Q: The target is fibroblast growth factor: MGRRGAAGPCSLWLCLALSLLAGSAHGDPAALPGSNHLGATSRHPRSYNHLEGDVRWRRLYASTHFFLCIDSSGKVQGTRWKESPNSILEIRSVRVGVVAIKSVHTGFYLAMNKKGKVYGSKEYNPNCKFKERIEENGYNTYASLRWRPGNRPMFLALNAKGRPRPGDKTRRQHLSAHFLPMLVS

The starting minibinder is: SPQDARDEREFLRIVREMSPEQGRAFRRMFRVLLREMQEAAAAGETNFDEVFQRVAATPPFQAFRDAMGKIDPKDFATMRRVFRMMFEEMRAEQ

Here is the predicted structure of the unmutated complex.
Amino acid sequence: MGRRGAAGPCSLWLCLALSLLAGSAHGDPAALPGSNHLGATSRHPRSYNHLEGDVRWRRLYASTHFFLCIDSSGKVQGTRWKESPNSILEIRSVRVGVVAIKSVHTGFYLAMNKKGKVYGSKEYNPNCKFKERIEENGYNTYASLRWRPGNRPMFLALNAKGRPRPGDKTRRQHLSAHFLPMLVS
Amino acid sequence: SPQDARDEREFLRIVREMSPEQGRAFRRMFRVLLREMQEAAAAGETNFDEVFQRVAATPPFQAFRDAMGKIDPKDFATMRRVFRMMFEEMRAEQ
């Protein structure tokens, strides 16, 4: 009667193909990695352990071709200098989908105020929290967690000159608000 | 559909071209994604985008993105469409 309900053929084929391709990957270490194979040890009962407090070091590369940086005066701007120390950012997960972003070199936190001004703050505060989302194109957007005037999110964005756009002039679909997190080489 | 078949072919190409490091990161991320999608489908969720954002926030997904480096946006979009198709199939089986 319902033979088609057993399994979708494309889903099953994709799973099998992925397993076969992964199993044939040359260079996989011999499987003697110790307790890490148990999986149970990585499943601590504290549900936020892997997300809350998670820290990444990245450069944020805007689609407008600038690296986000916070300089020694706390000014937020873009640079085309790929190796700038001021663009090395510590991105810390505060909770699922929410991050704080700090310049490693200058110690300033990225912040946005009620009026949409993007600035560097010496101290962590609620203006330093951003909603981090991955967009359809694989880039991230960062929206002020605290401020949504008119129920419209305000985004971190660097314009074509590498200067921050005021948050109230930003939209999710603007490529100026799209950032690719890049590993610090 | 013809579009679906094209997306599946492209998805398999993307996976086949992964280095061993990329493949390991992909498998770890994919395992998390499958579990989350299965649980979401069983719970009656219909919004794949919300499910995907929860996965994207996880360390395995972050490690996968790091291993892939600068991903062609077209390839990323293809992978995401295939994941959406998988989610819709899971929903249909509820």
């Amino acid at each position: 009667m319902g033979r088609r309900g057993a399994a979708g053929p494309c889903s099953l084929w994709l799973c099998l193909a992925l397993s076969l391709l992964a199993g044939s990957a040359h260079g996989d270490p011999a499987a003697l990695p110790g307790s890490n194979h148990l999986g149970a040890t990585s499943r601590h009962p504290r549900s936020y352990n892997h997300l809350e407090g998670d820290v990444r070091w990245r450069r944020l590369y805007a689609s407008t071709h600038f690296f986000l940086c916070i300089d020694s005066s706390g000014k937020v701007q873009g640079t085309r200098w790929k190796e700038s120390p001021n663009s090395i950012l510590e991105i810390r997960s505060v909770r699922v989908g929410v991050v704080a972003i700090k310049s490693v070199h200058t110690g300033f936190y990225l912040a946005m105020n009620k009026k949409g001004k993007v600035y560097g703050s010496k101290e962590y505060n609620p203006n330093c929290k951003f909603k981090e989302r991955i967009e359809e194109n694989g880039y991230n957007t960062y929206a002020s967690l605290r401020w949504r005037p008119g129920n419209r999110p305000m985004f971190l964005a660097l314009n074509a000159k590498g200067r921050p756009r005021p948050g109230d002039k930003t939209r999710r679909q603007h490529l100026s608000a799209h950032f690719l997190p890049m590993l610090v080489s | 559909s013809p579009q679906d078949a094209r997306d599946e072919r492209e998805f398999l190409r993307i996976v086949r071209e992964m280095s061993p490091e990329q493949g390991r990161a992909f498998r770890r991320m994919f395992r998390v994604l499958l579990r989350e999608m299965q649980e979401a489908a069983a719970a009656g969720e219909t919004n794949f985008d919300e499910v995907f954002q929860r996965v994207a926030a996880t360390p395995p997904f972050q490690a996968f993105r790091d291993a892939m480096g600068k991903i062609d946006p077209k390839d990323f979009a293809t992978m995401r469409r295939v994941f959406r198709m998988m989610f819709e199939e899971m929903r249909a089986e509820q």

A: Every structure and every effect on binding described here is computed, not measured.

Q: Binder R16 has no steady target contact, while Q53 rests against target R133 and hydrogen-bonds to the backbone of target I134. Would R16W/Q53Y hurt binding?

A: Yes, it's predicted to hurt badly, so the start remains the running best. No reliable bound arrangement emerges. Losing the glutamine's hydrogen bond is a plausible cause, but either mutation could be responsible.

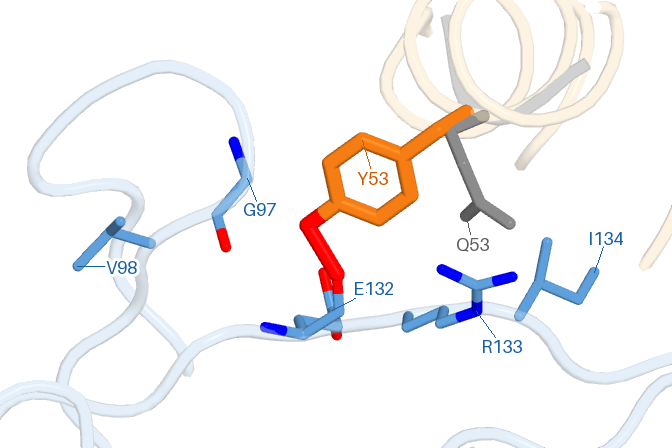
Q53Y is shown near target R133 and I134, with the old side chain gray, the new one orange and target residues blue. Dashes in these pictures mark polar contacts in a single prediction; some don't hold up in repeat predictions, and the text doesn't count them.

Q: Neither L12 in binder helix 1 nor R27 in helix 2 touches the target consistently. Should I prioritize L12Y/R27F?

A: There's no particular reason to; predicted binding is about the same, and the start stays. F27 meets target L18 and the binder shifts, while Y12 finds no lasting partner. An added hydrophobic contact need not bring a gain.

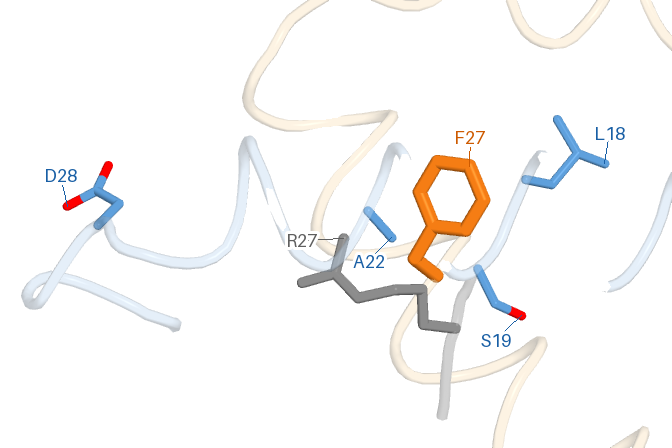
R27F is shown with target L18, S19, A22 and D28.

Q: Binder Q53 contacts target R133 and I134, and binder E89 hydrogen-bonds to target S11. Should Q53I/E89Y go into affinity maturation?

A: No; it's predicted to undermine binding severely, and it is dropped. The binder cannot be placed with confidence. Isoleucine's side chain can't hydrogen-bond, which again casts suspicion on position 53, though E89Y may contribute.

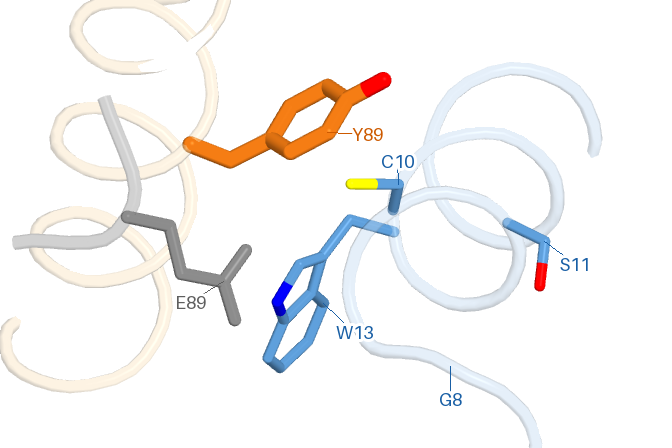
E89Y is shown with target C10, S11 and W13.

Q: R65 in binder helix 4 lies against target I134 and P181, and hydrogen-bonds to N140 and the G138 backbone. Binder P73 touches target N137. Does R65V/P73A bind less well than the running best?

A: Yes, less well in the prediction, so it isn't kept. A73 still touches N137, but V65 has no stable contact. The binder moves, its F11 reaching target L20 and its E89 reaching target L12. These additions apparently can't replace arginine's reach and hydrogen bonds.

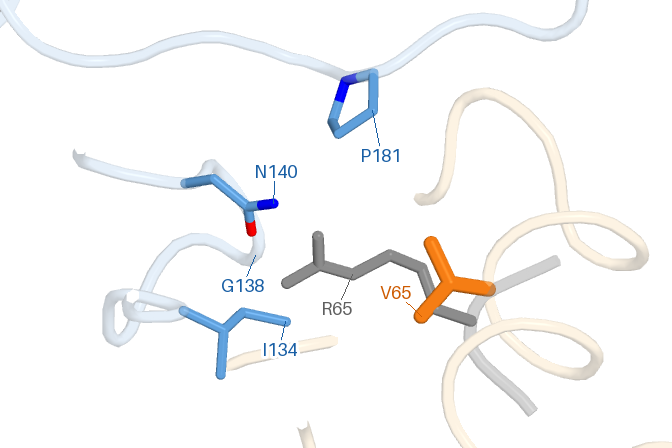
R65V is shown with target I134, G138, N140 and P181.

Q: Binder F61 sits against target I134, and binder A77 just grazes target E136. Would F61M/A77R hurt how the binder sticks?

A: No, it's predicted to help, and this becomes the running best. M61 keeps the I134 contact, and R77 lies along target E136 and N137. Binder F11 and M85 gain target L20 and W13, respectively, and binder R80 hydrogen-bonds to the target's E135 backbone, while R65 loses target P181. A longer, positive side chain may suit this acidic loop, but neither mutation is tested alone.

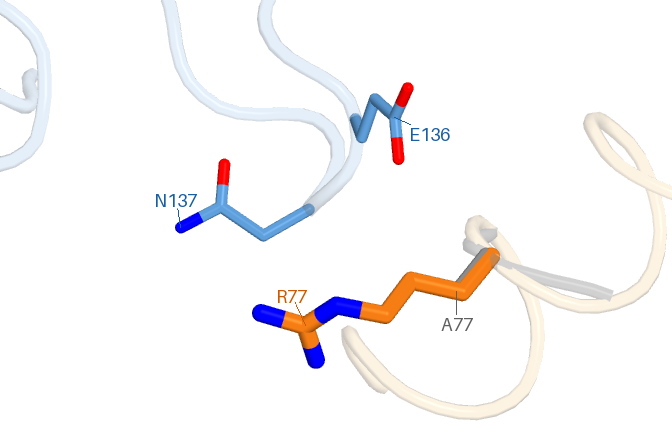
A77R is shown with target E136 and N137.

Q: Binder L12 now touches target L16, and Q53 still holds target R133 and I134. Should I prioritize L12V/Q53I?

A: No, leave it out; predicted binding falls. Neither new residue keeps a steady contact, the binder shifts, and its R80 loses the bond to target E135. Every round replacing Q53 has fared worse, suggesting its backbone hydrogen bond matters, although a second mutation is always present.

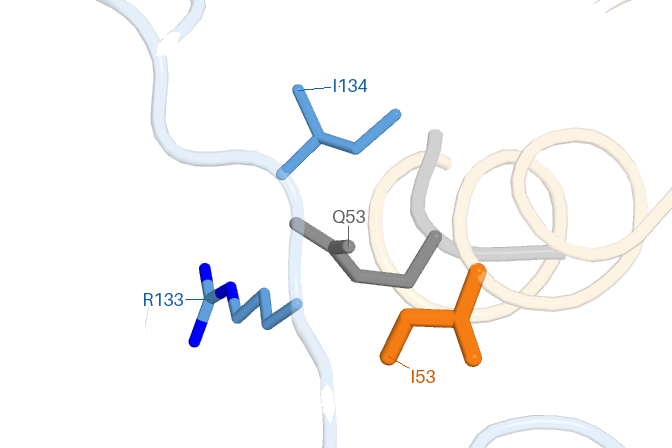
Q53I is shown with target R133 and I134.

Q: R80 in binder helix 5 bonds to the target's E135 backbone and leans on E136. Should R80L go into affinity maturation?

A: Yes; it's predicted to boost binding, and it joins the running best. L80 stays against E136 without the hydrogen bond. Binder K70 gains target Y139, while binder R84 loses its salt bridge to E136. These contacts don't readily explain the gain. Perhaps leucine fits with less flexibility to give up, or eases charge crowding between binder R77 and R84.

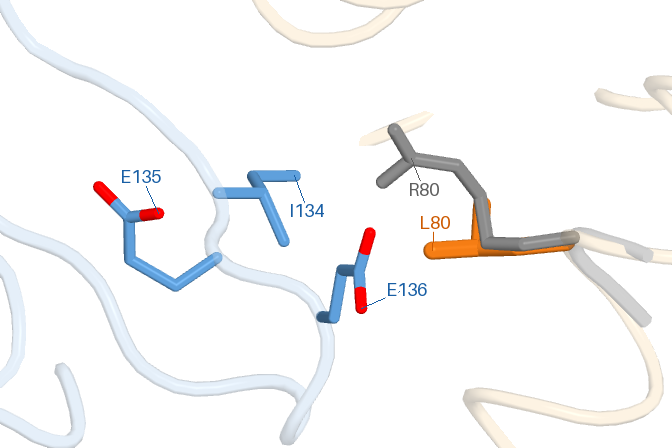
R80L is shown with target I134, E135 and E136.

Q: L34 in binder helix 2 rests on target A17 and L21. Does L34Y bind less well than the running best?

A: No, about as well by prediction, so L34 stays. Tyrosine touches the same pair. Binder R31 gains target S24, while binder F11 and E89 lose target L20 and W13, possibly an even trade.

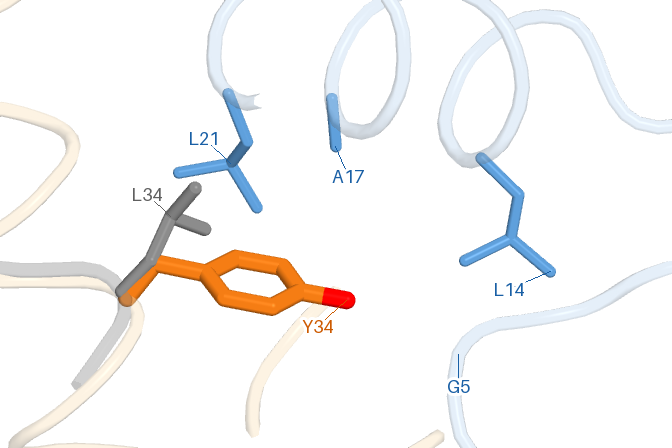
L34Y is shown with target A17 and L21.

Q: Nearby, binder F30 contacts target A17 and L20. Would F30L hurt?

A: No real effect is predicted, and it isn't adopted. Leucine keeps only L20, suggesting the ring's contact with A17 is dispensable.

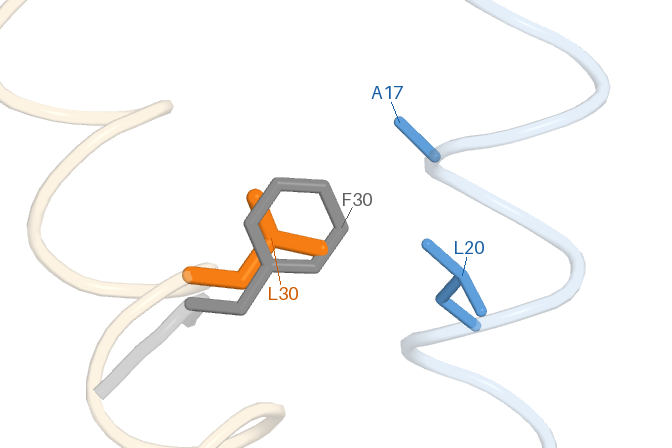
F30L is shown with target A17 and L20.

Q: Binder D4 only brushes target W13, and binder A92 touches target G2. Should I prioritize D4E/A92R?

A: No particular reason; computed binding is essentially unchanged, and neither is kept. E4 still only skims W13, and R92 has no regular partner. These positions near the binder's ends probably contribute little.

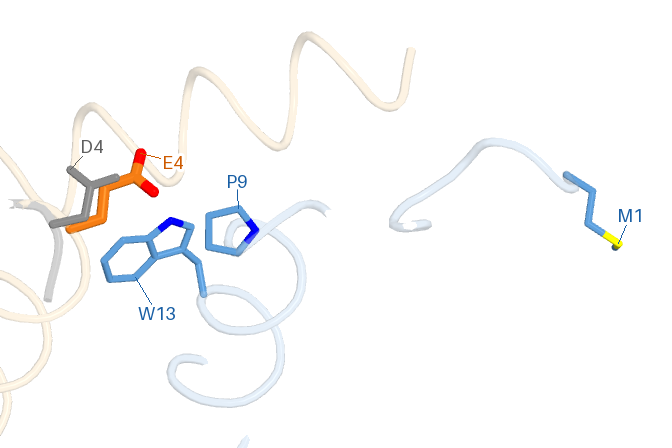
D4E is shown with target M1, P9 and W13.

Q: Binder Q62 lies against target R56, and K70, in a binder loop, touches target Y139 and L180. Should Q62H/K70P go into affinity maturation?

A: Yes; modelled binding improves, making this the running best. H62 adds a hydrogen bond to R56, while P70 keeps L180 and loses Y139. The new bond could help, or proline could stiffen the loop; this round can't separate them.

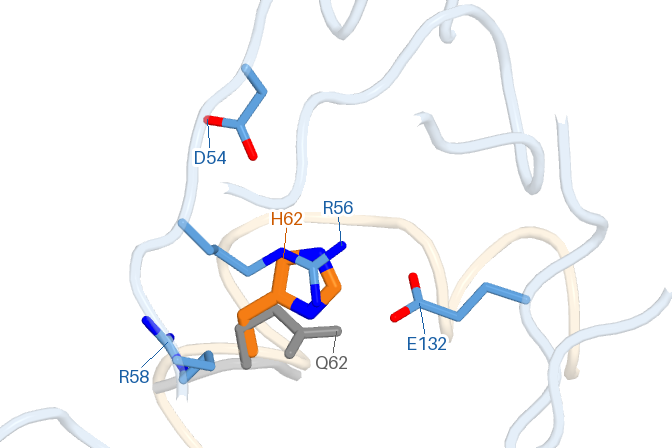
Q62H is shown with target D54, R56 and R58.

Q: Binder E93 touches target C10. Does E93V bind less well than the running best?

A: No, it's expected to bind about as well, and E93 stays. Valine loses C10, while binder D4, F30 and M86 pick up target W13, L21 and A17, respectively, which may compensate.

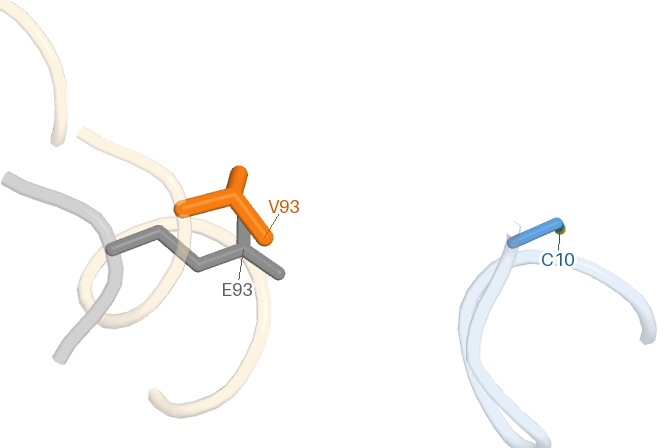
E93V is shown with target C10.

Q: Binder H62 both touches and hydrogen-bonds to target R56. Would H62W hurt?

A: No, the prediction shows no real effect, so H62 remains. Tryptophan lies against R56 without the hydrogen bond, and the binder repositions. That bond may be unnecessary, or the larger ring may make up for it.

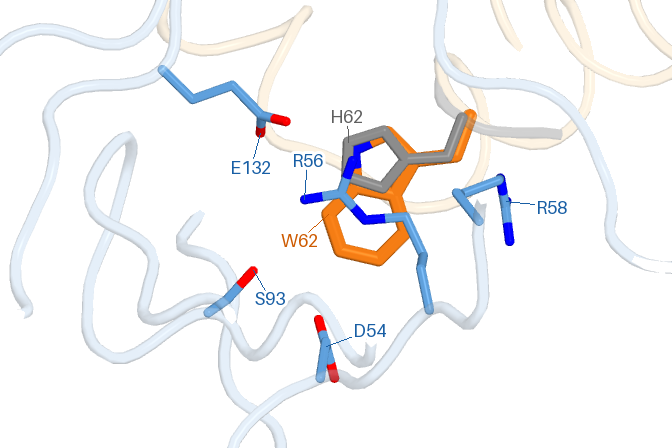
H62W is shown with target D54, R56 and R58.

Q: Binder E89 now bonds to the target's C10 backbone and contacts C10 and W13. Should I prioritize E89K?

A: Not especially; predicted binding holds level, and E89 stays. Lysine keeps only W13. Elsewhere, binder E45 forms a salt bridge with target R46, and binder R54 meets target Y48. Negative charge at position 89 seems unnecessary.

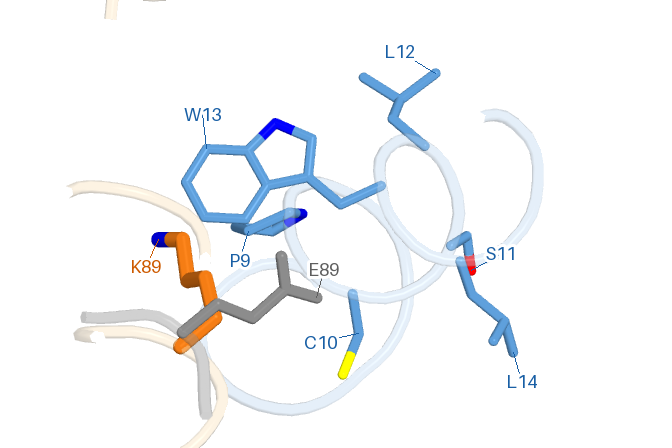
E89K is shown with target C10 and W13.

Q: Binder V15 touches target L20, and binder F52 sits against target I134. Should V15I/F52L go into affinity maturation?

A: It's optional; computed binding seems unaffected, and the pair isn't carried forward. L52 keeps I134, but I15 loses its contact. The binder shifts, its M61 leaving I134 and its H62 losing the bond to target R56. The contacts don't explain why these losses cost so little.

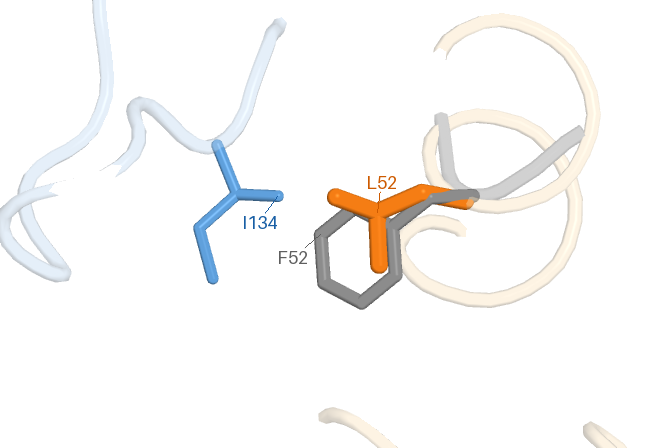
F52L is shown with target I134.

Q: In the running best, binder H62 still rests on target R56 and hydrogen-bonds to it. Does H62R bind less well?

A: No, about equally well in the prediction, so histidine is retained. With the binder shifted, arginine forms a salt bridge to target D54 but also lies against the positive R56. Attraction and repulsion may cancel.

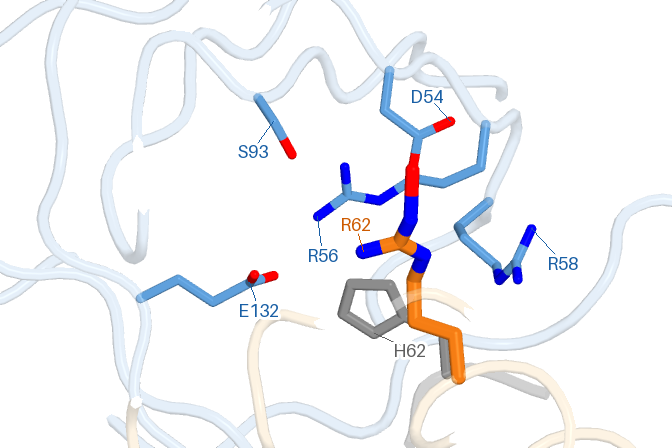
H62R is shown with target D54, R56 and R58.

Q: Which design is best overall?

A: The one carrying F61M/Q62H/K70P/A77R/R80L, predicted to bind far better than the start: SPQDARDEREFLRIVREMSPEQGRAFRRMFRVLLREMQEAAAAGETNFDEVFQRVAATPPMHAFRDAMGPIDPKDFRTMLRVFRMMFEEMRAEQ

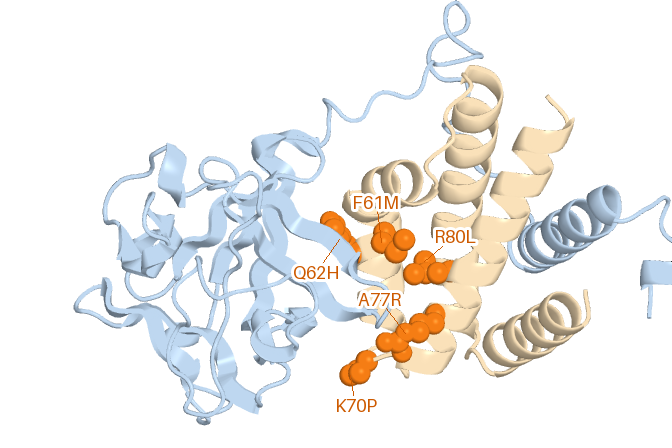
The final complex is shown with the target pale blue, the binder pale orange and side chains that differ from the start as orange spheres.

Q: What does this target want from a binder?

A: The predictions favor hydrophobic side chains around target I134, supplied by binder F52, A56, M61 and F76. Beside them, binder Q53 and R65 hydrogen-bond to the target's backbone, and acidic D49 and D66 pair with target R133 and R58.

At target E136, they favor leucine over arginine at binder position 80, the only gain traced to a single mutation. Binder M61 with R77, and H62 with P70, are favored as pairs. Position 62 also accepts tryptophan or arginine against target R56.

Binder positions 30, 34, 89 and 93, facing the target's N-terminal helical region, tolerate the single mutations tried without improving. The predictions mainly argue against trading Q53 or R65 for hydrophobic or aromatic side chains, though that evidence comes from paired mutations.